Scientist: The target is a GGDEF domain-containing protein from Shewanella algae.

Target sequence: MTGLSNRRHFDDRFQYYWLHSMQEGEPFSLVIGDIDFFKRYNDRYGHQQGDRCLQQVGALWRRYLLSHGALVAARIDGEELAALFPGKNEAQVKHLLQGFIEALLALGIEHKDSDAAAVVSMSLGVACHLPNQNHAPSELFAQADEALYRAKTLGRNRVEAASG

Starting minibinder: MSEEEEFREFLREIRQDLKNFFKFVYFPFEVIIEEAEELGGGEDTLADVIDAIFDTLKNYMLYFIRRVKRLIKRFKKRLRRRRR

Modelled complex:
């Protein structure tokens, strides 16, 4: 019931909202995030505790982002989280994600083996397109992925935008 | 296209958007419930589930309303061009 099912439903909604944002000439933003040092978390606390951590982070992800205008906020693969913001630009989404970073830290989930923070934290990448017929949704995903990679190399526990 | 055909096309678009609204809102509810089951019960979990369900409904409804308003605006613009 399962990460694969969630990924297909995410992809269907991605295509739907992408098409309509293109029709309206509005920005379309994608967020991708990973839990920092999650393998180390599982190694230290066990996989049962790791599953509980994923559930807590996933619940916060969904509640926070849906309350701030996301139309999709989901766990799409293991510890990888994603969200879609039709109608919001990159700067708007990056700003609200700073609040998410703070809310996650405030949960206070101990992570003694993290090099990023004393508690569980996340790295986030944001990308935005004004969709048109010459763009593929996979380009937006690749740009969000690149921004996520940059967040990790800059020290984790942060949000980075594709535009820099 | 006649005025009647334009109106029928407008209604067809509304019907499709309504179908997509119901199709898309159902899946987040399943995810919210499954994650709540995995976390276990309690007053805090119940409050979080209720909040997530209402936030999801609100955001999907607002998006649907925006879509309908945009379709109405487009339809009115087409009628003004024809009457000129």
């Amino acid at each position: 019931m399962t990460g694969l099912s969630n990924r297909r439903h995410f992809d269907d909604r991605f295509q739907y909202y992408w098409l309509h944002s293109m029709q309206e000439g509005e920005p379309f933003s994608l967020v991708i995030g990973d839990i920092d040092f999650f393998k180390r978390y599982n190694d230290r606390y066990g996989h049962q505790q790791g599953d509980r951590c994923l559930q807590q982070v996933g619940a916060l992800w969904r509640r926070y982002l849906l309350s701030h205008g996301a139309l999709v906020a989901a766990r799409i693969d293991g510890e990888e989280l994603a969200a879609l913001f039709p109608g919001k630009n990159e700067a708007q989404v990056k700003h609200l994600l700073q609040g998410f970073i703070e809310a996650l830290l405030a949960l206070g989930i101990e992570h003694k083996d993290s090099d990023a923070a004393a508690v569980v934290s996340m790295s986030l990448g944001v990308a935005c397109h004004l969709p048109n017929q010459n763009h593929a949704p996979s380009e937006l995903f690749a740009q969000a992925d690149e921004a996520l990679y940059r967040a990790k190399t800059l020290g984790r526990n942060r949000v980075e935008a594709a535009s820099g | 296209m006649s005025e009647e055909e334009e109106f029928r096309e407008f209604l067809r678009e509304i019907r499709q958007d309504l179908k997509n609204f119901f199709k898309f809102v159902y899946f987040p509810f399943e995810v919210i419930i499954e994650e709540a089951e995995e976390l276990g019960g309690g007053e805090d979990t119940l409050a979080d589930v209720i909040d997530a369900i209402f936030d999801t409904l609100k955001n999907y409804m607002l998006y649907f309303i925006r879509r309908v308003k945009r379709l109405i605006k487009r339809f009115k613009k087409r009628l003004r061009r024809r009457r000129r």

Colleague: All the structures and outcomes here are computed, and none is measured.

Scientist: What does Asp51→Glu do in the binder's second helix?

Colleague: Predicted affinity is about unchanged. The mutation lengthens the side chain and keeps its charge, but neither version docks convincingly, so there are no dependable contacts to compare. The starting design remains the template.

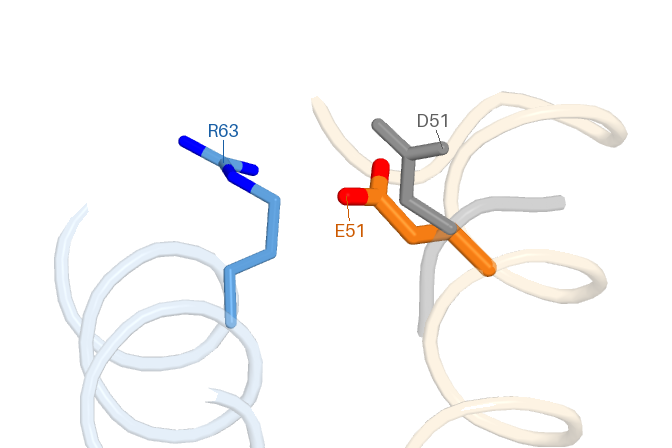
Asp51→Glu near target Arg63, with the old side chain in gray, the new one in orange and target residues in blue. These views use one predicted model apiece and draw its polar contacts as dashes; a bond that most other predictions lack is treated as absent in the text.

Scientist: What about Thr56→Val with Asn59→Trp, in the same helix?

Colleague: That design underperforms in silico. Two polar side chains become hydrophobic, one of them much bulkier, but the binding position is still uncertain and the cause is unclear. Neither is kept.

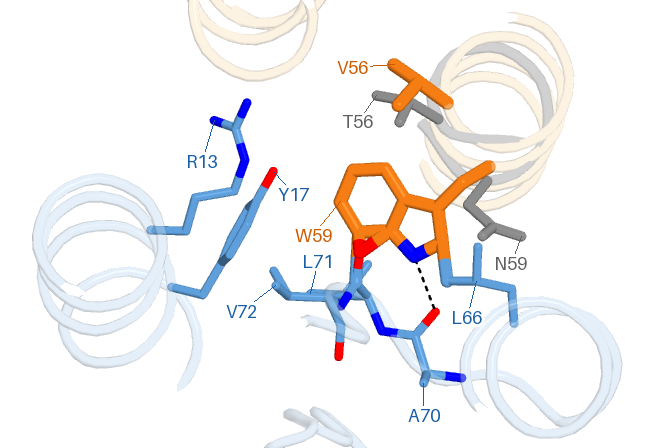
Thr56→Val and Asn59→Trp near target Tyr17, Leu66 and Leu71, with the old binder laid onto the new pose.

Scientist: And Phe24→Trp, in the first helix?

Colleague: It is a poorer predicted binder, so Phe24 stays. The larger ring may be harder to accommodate, though without a reliable pose that is a guess.

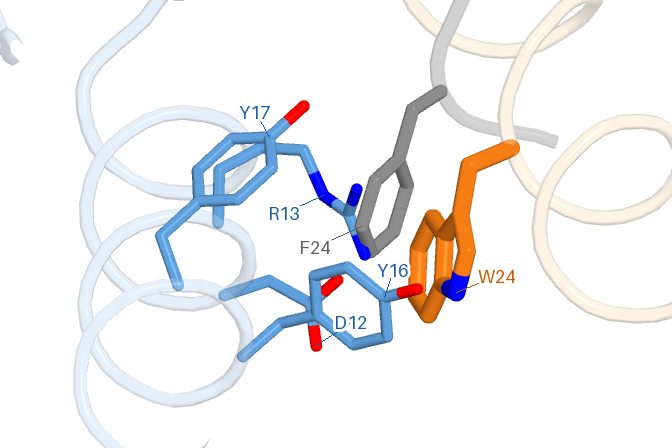
Phe24→Trp with target Asp12, Arg13, Tyr16 and Tyr17.

Scientist: How does Asp17→Ser fare alongside Lys23→Glu?

Colleague: Predicted affinity is lower, and both are dropped. The first helix loses one acid and gains another in place of a base, but the docking remains too uncertain to explain the result.

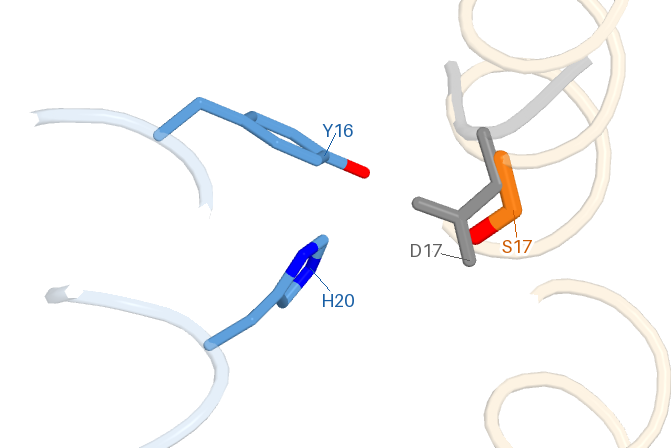
Asp17→Ser with target Tyr16 and His20.

Scientist: Suppose we combine Glu34→Gln and Arg70→Glu.

Colleague: The design performs about the same in silico. Removing a charge in the first helix and reversing one in the second still gives no settled pose, and the template is unchanged.

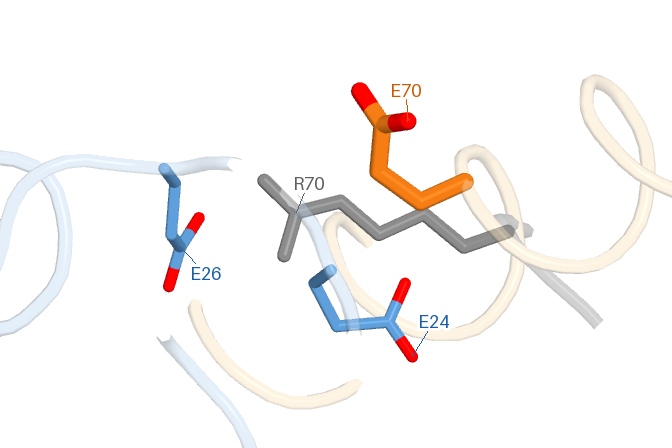
Arg70→Glu with target Glu24 and Glu26.

Scientist: What happens with Phe27→Leu?

Colleague: It outperforms the template in silico and replaces it. The binder now takes a credible position, with Leu27 in its first helix resting against His9 on a target helix. Leucine is still hydrophobic but smaller, and perhaps lets the helices fit together where the ring did not.

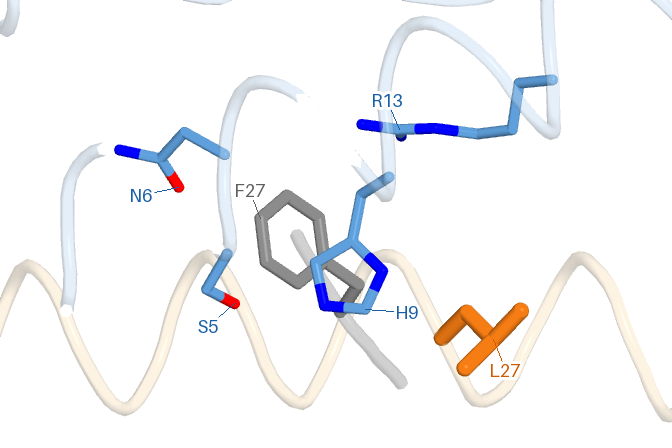
Phe27→Leu with target Ser5, Asn6, His9 and Arg13.

Scientist: Further along that helix, what about Glu35→Leu with Leu39→Gln?

Colleague: The pair makes a poorer predicted binder and is discarded. In the template, Glu35 forms a salt bridge with target Arg62, and Leu39 lies against target Gln55. After the mutations, the pose becomes uncertain again. Leucine cannot pair with arginine's charge, so the lost bridge is a plausible cause, but either mutation could be responsible.

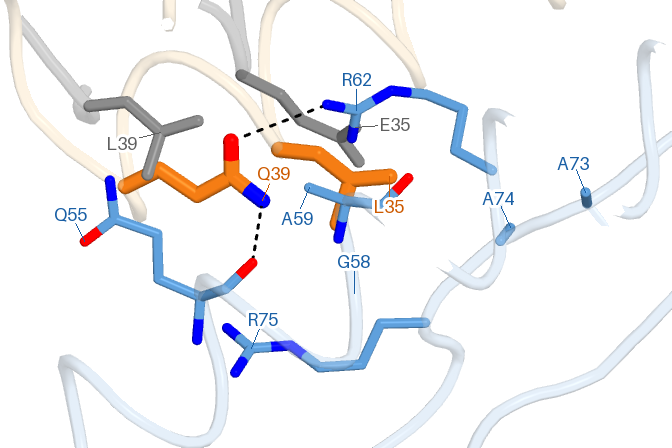
Glu35→Leu and Leu39→Gln with target residues including Gln55, Ala59 and Arg62.

Scientist: And Arg70→Phe, in the second helix?

Colleague: Predicted affinity is higher, and this becomes the template. Arg70 touches target Glu24 and forms a salt bridge with Glu26 in a target loop. Phe70 gives up that bridge and lies across target Gln23 and Glu24, probably because a flat ring can cover the carbon portions of polar side chains. Meanwhile binder Arg66 gains a salt bridge to target Glu24, and binder Tyr60 loses contact with target Tyr17.

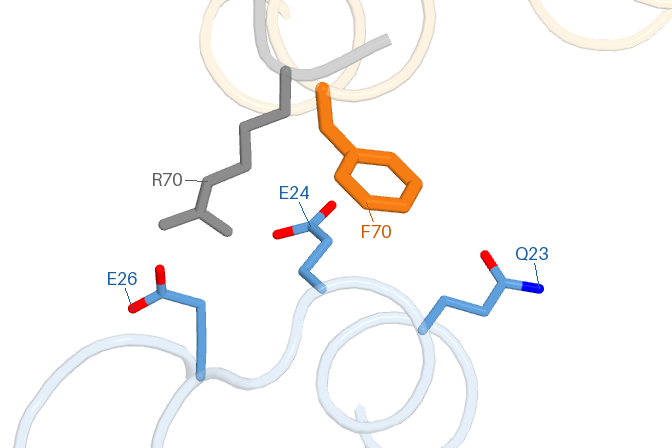
Arg70→Phe with target Gln23, Glu24 and Glu26.

Scientist: What does Phe70→Leu do at that same spot?

Colleague: It underperforms in silico. Leucine still touches target Glu24 but no longer reaches Gln23. Being hydrophobic seems insufficient here, and the ring's shape may matter. Phe70 stays.

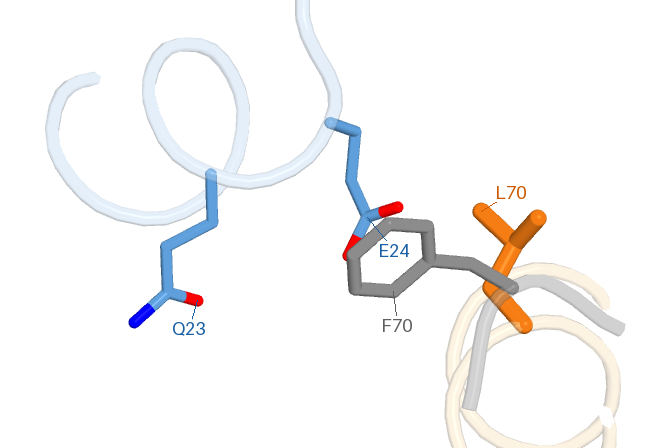
Phe70→Leu with target Gln23 and Glu24.

Scientist: Back in the first helix, how about Val31→Glu?

Colleague: This is a better predicted binder, and it is carried forward. Valine only grazes target Arg62, whereas glutamate lies along it and forms salt bridges with both Arg62 and Arg13. An acid appears well suited to the space between these arginines, which come from different target helices. Binder Leu39 also picks up target Gln56, while binder Glu38 loses its hydrogen bond to target Gln55.

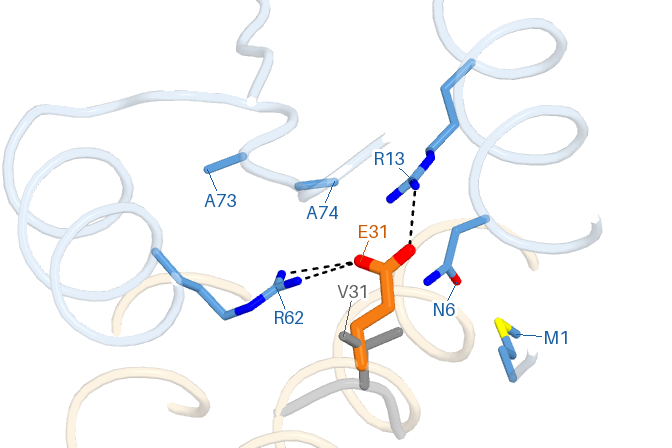
Val31→Glu with target residues including Arg13 and Arg62.

Scientist: What comes of Asp17→Tyr together with Leu39→Lys?

Colleague: Predicted affinity falls, so neither is kept. Binder Asp17 only brushes target Tyr16 and His20, and the tyrosine sits more fully against His20. However, Lys39 hardly reaches target Gln55, where leucine touches both Gln55 and Gln56. Binder Glu35 also shifts from lying along target Arg62 toward Ala59, and binder Asp48 loses its close fit against target Arg63. Those losses may outweigh the gains, though the two mutations cannot be separated.

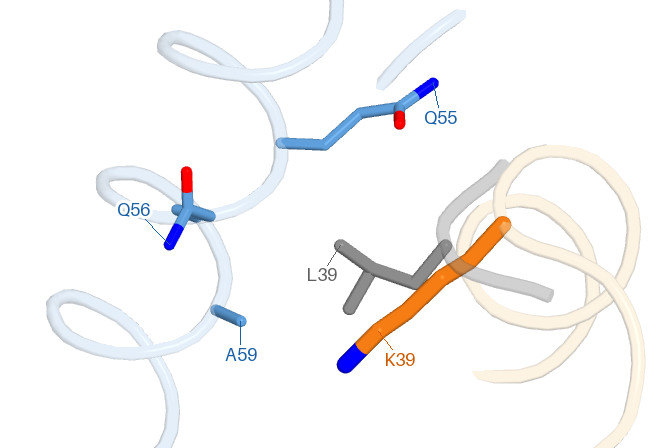
Leu39→Lys with target Gln55, Gln56 and Ala59.

Scientist: And Asp55→Glu, in the second helix?

Colleague: In silico it is roughly level with the template, which stays. Aspartate touches target Leu66 and Ser67, and glutamate keeps only Leu66. In the binder's other helix, Glu35 gains a salt bridge to target Arg75 and Leu39 finds target Asp51 and Leu54, while some packing around target Gln55, Gln56 and Arg62 disappears. The exchanges seem to cancel out.

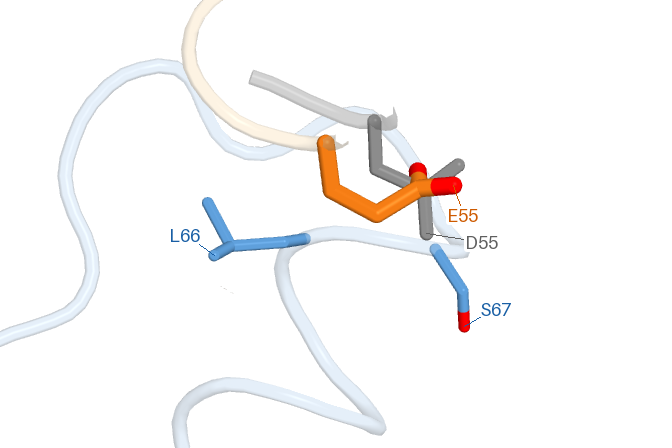
Asp55→Glu with target Leu66 and Ser67.

Scientist: What does Arg67→Met do?

Colleague: It is a far poorer predicted binder and is rejected. From the second helix, Arg67 rests against target His20, hydrogen bonds to Gln23 and forms a salt bridge with Glu24. With methionine, the binder has no dependable placement. Methionine is long and flexible too, so what is missing is probably arginine's charged, hydrogen-bonding tip.

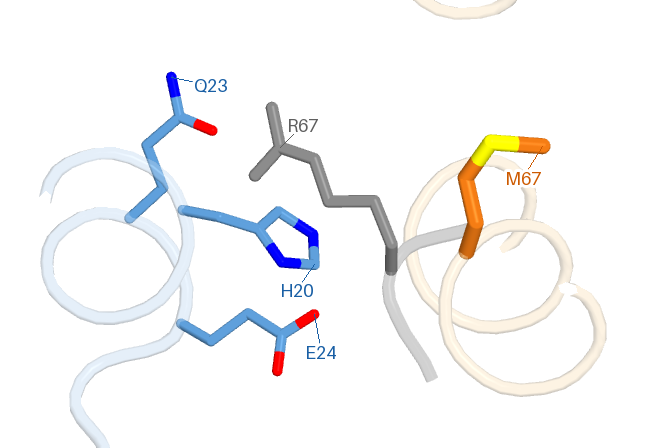
Arg67→Met with target His20, Gln23 and Glu24.

Scientist: How about Phe24→Tyr with Arg66→Tyr?

Colleague: Predicted affinity drops sharply, and the template stands. Binder Phe24 nestles against target Asp12, Arg13 and Tyr16, while binder Arg66 forms salt bridges with target Glu24 and Glu26. With both tyrosines, the docking is no longer trustworthy. The added hydroxyl at binder position 24 might crowd its site, which would fit the tryptophan result, but losing the charge at 66 could equally explain it.

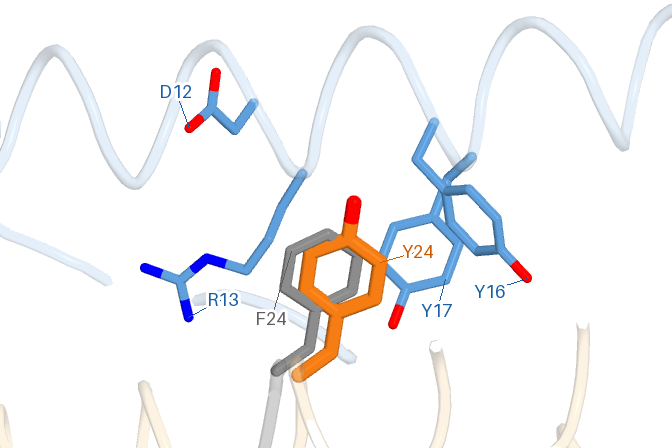
Phe24→Tyr with target Asp12, Arg13, Tyr16 and Tyr17.

Scientist: What happens with Glu31→Lys?

Colleague: The design underperforms in silico, so Glu31 stays. The salt bridges to target Arg13 and Arg62 vanish, and lysine merely skims target Asn6 and His9. Binder Ile32 and Glu35 also lose their packing against Arg62, and binder Glu38 against target Gln55. The arginines likely repel lysine. Taken with the valine, this suggests the site wants a negative charge.

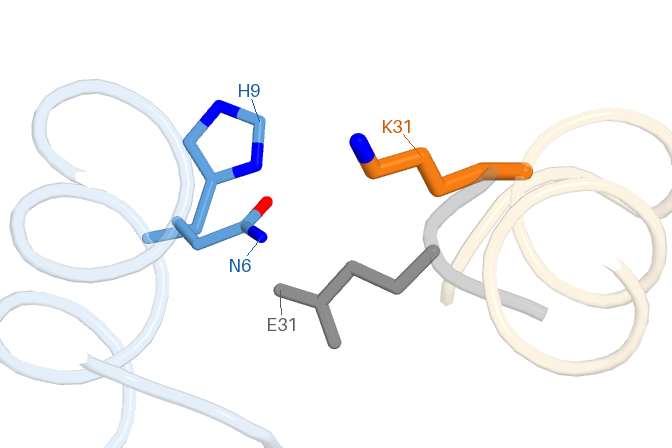
Glu31→Lys with target Asn6 and His9, with the old binder laid onto the new pose.

Scientist: And Glu34→Val combined with Tyr60→Gln?

Colleague: Together they give higher predicted affinity and form the new template. Glu34 touches target Met1 and hydrogen bonds to its backbone, while Val34 has no lasting contact. In the second helix, Tyr60 leans on target Tyr17 and Leu71, whereas Gln60 hydrogen bonds to Tyr17 and to the backbone of Leu71, in a strand. Binder Phe24 gains contact with target Tyr17, and binder Tyr63 gains target Tyr16 but loses a hydrogen bond to His20. The slimmer amide may satisfy polar groups while leaving room for those rings, although neither mutation is tested alone.

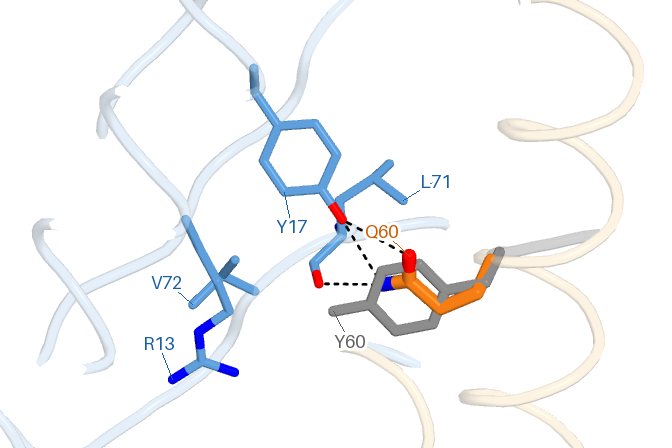
Tyr60→Gln with target Arg13, Tyr17, Leu71 and Val72.

Scientist: What about Pro28→Met with Ala52→Met, one in each helix?

Colleague: This design outperforms the template in silico, and both mutations are kept. Pro28 only brushes target Arg13 and Arg62, while Met28 reaches target Leu71. Ala52 scarcely meets target Leu66, while Met52 fits against Leu66, Arg62 and Arg63. The longer nonpolar side chains plausibly fill gaps, and removing proline may also steady the helix. How much each contributes is unknown.

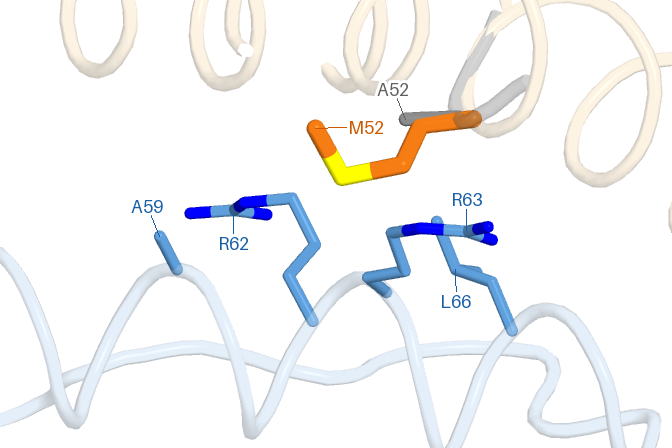
Ala52→Met with target Ala59, Arg62, Arg63 and Leu66.

Scientist: And Met28→Ile with Phe70→His?

Colleague: Predicted affinity is about the same, so the template is retained. Ile28 has only glancing contact with target Arg13 and Leu71, where methionine sits against Leu71. His70 keeps target Glu24 but loses Gln23, and binder Arg66 loses its bridge to Glu24. The thinner contacts do not explain the even result, and they caution against treating Met28, or Phe70's contact with Gln23, as essential.

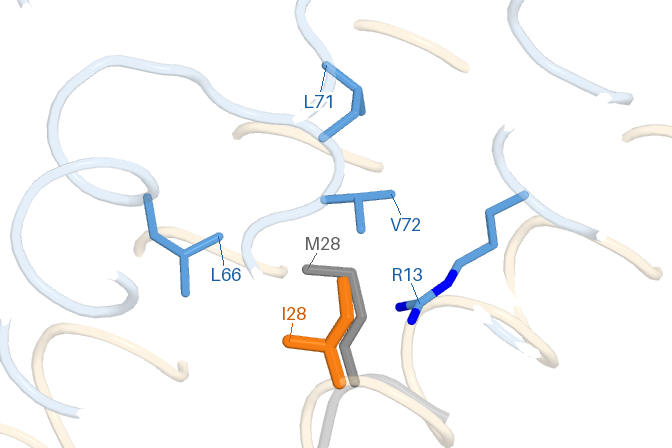
Met28→Ile with target Arg13, Leu66, Leu71 and Val72.

Scientist: Which design comes out best overall?

Colleague: The one carrying Phe27→Leu, Pro28→Met, Val31→Glu, Glu34→Val, Ala52→Met, Tyr60→Gln and Arg70→Phe. It is a far better predicted binder than the start, with a confidently modelled interface.

Final sequence: MSEEEEFREFLREIRQDLKNFFKFVYLMFEEIIVEAEELGGGEDTLADVIDMIFDTLKNQMLYFIRRVKFLIKRFKKRLRRRRR

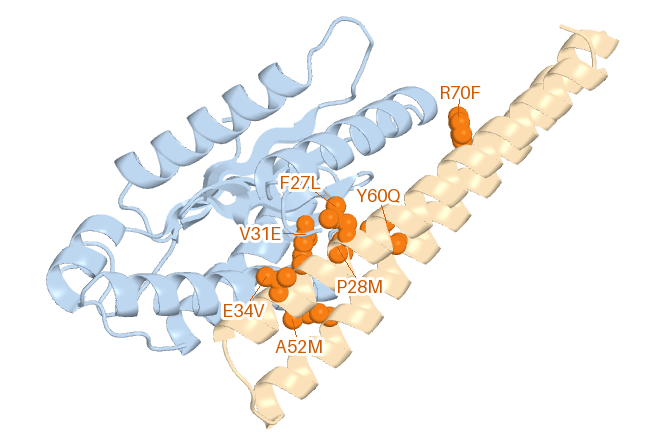
The whole final complex, with the target in pale blue, the binder in pale orange and side chains that differ from the start as orange spheres.

Scientist: So what does this target want from a binder?

Colleague: The predictions favor two helices that match its charged patches and fill the space between them. Acids should face the target's arginines: binder Glu31 pairs with Arg13 and Arg62, Glu35 with Arg62, and Asp48 and Asp51 with Arg63. Arginines at binder positions 66 and 67 should face the patch containing target Glu24 and Glu26. Single mutations give the clearest support for Glu31 and Arg67.

Between and beside these patches, shape seems to matter. The predictions favor leucine at binder position 27 against target His9, phenylalanine at 24 against target Arg13, Tyr16 and Tyr17, and a ring at 70 beside target Glu24. Binder Tyr63 also covers the two target tyrosines. With less certainty, since they arrive in paired mutations, the predictions favor glutamine at binder position 60 for hydrogen bonding, and longer nonpolar side chains at 28 and 52 against target Leu71 and Leu66.

On the binder, they argue against a positive charge at 31, removing the arginine at 67, leucine at 70, phenylalanine at 27 and enlarging the ring at 24. Polar replacements for Leu39 also look unfavorable, though they only appear alongside other mutations.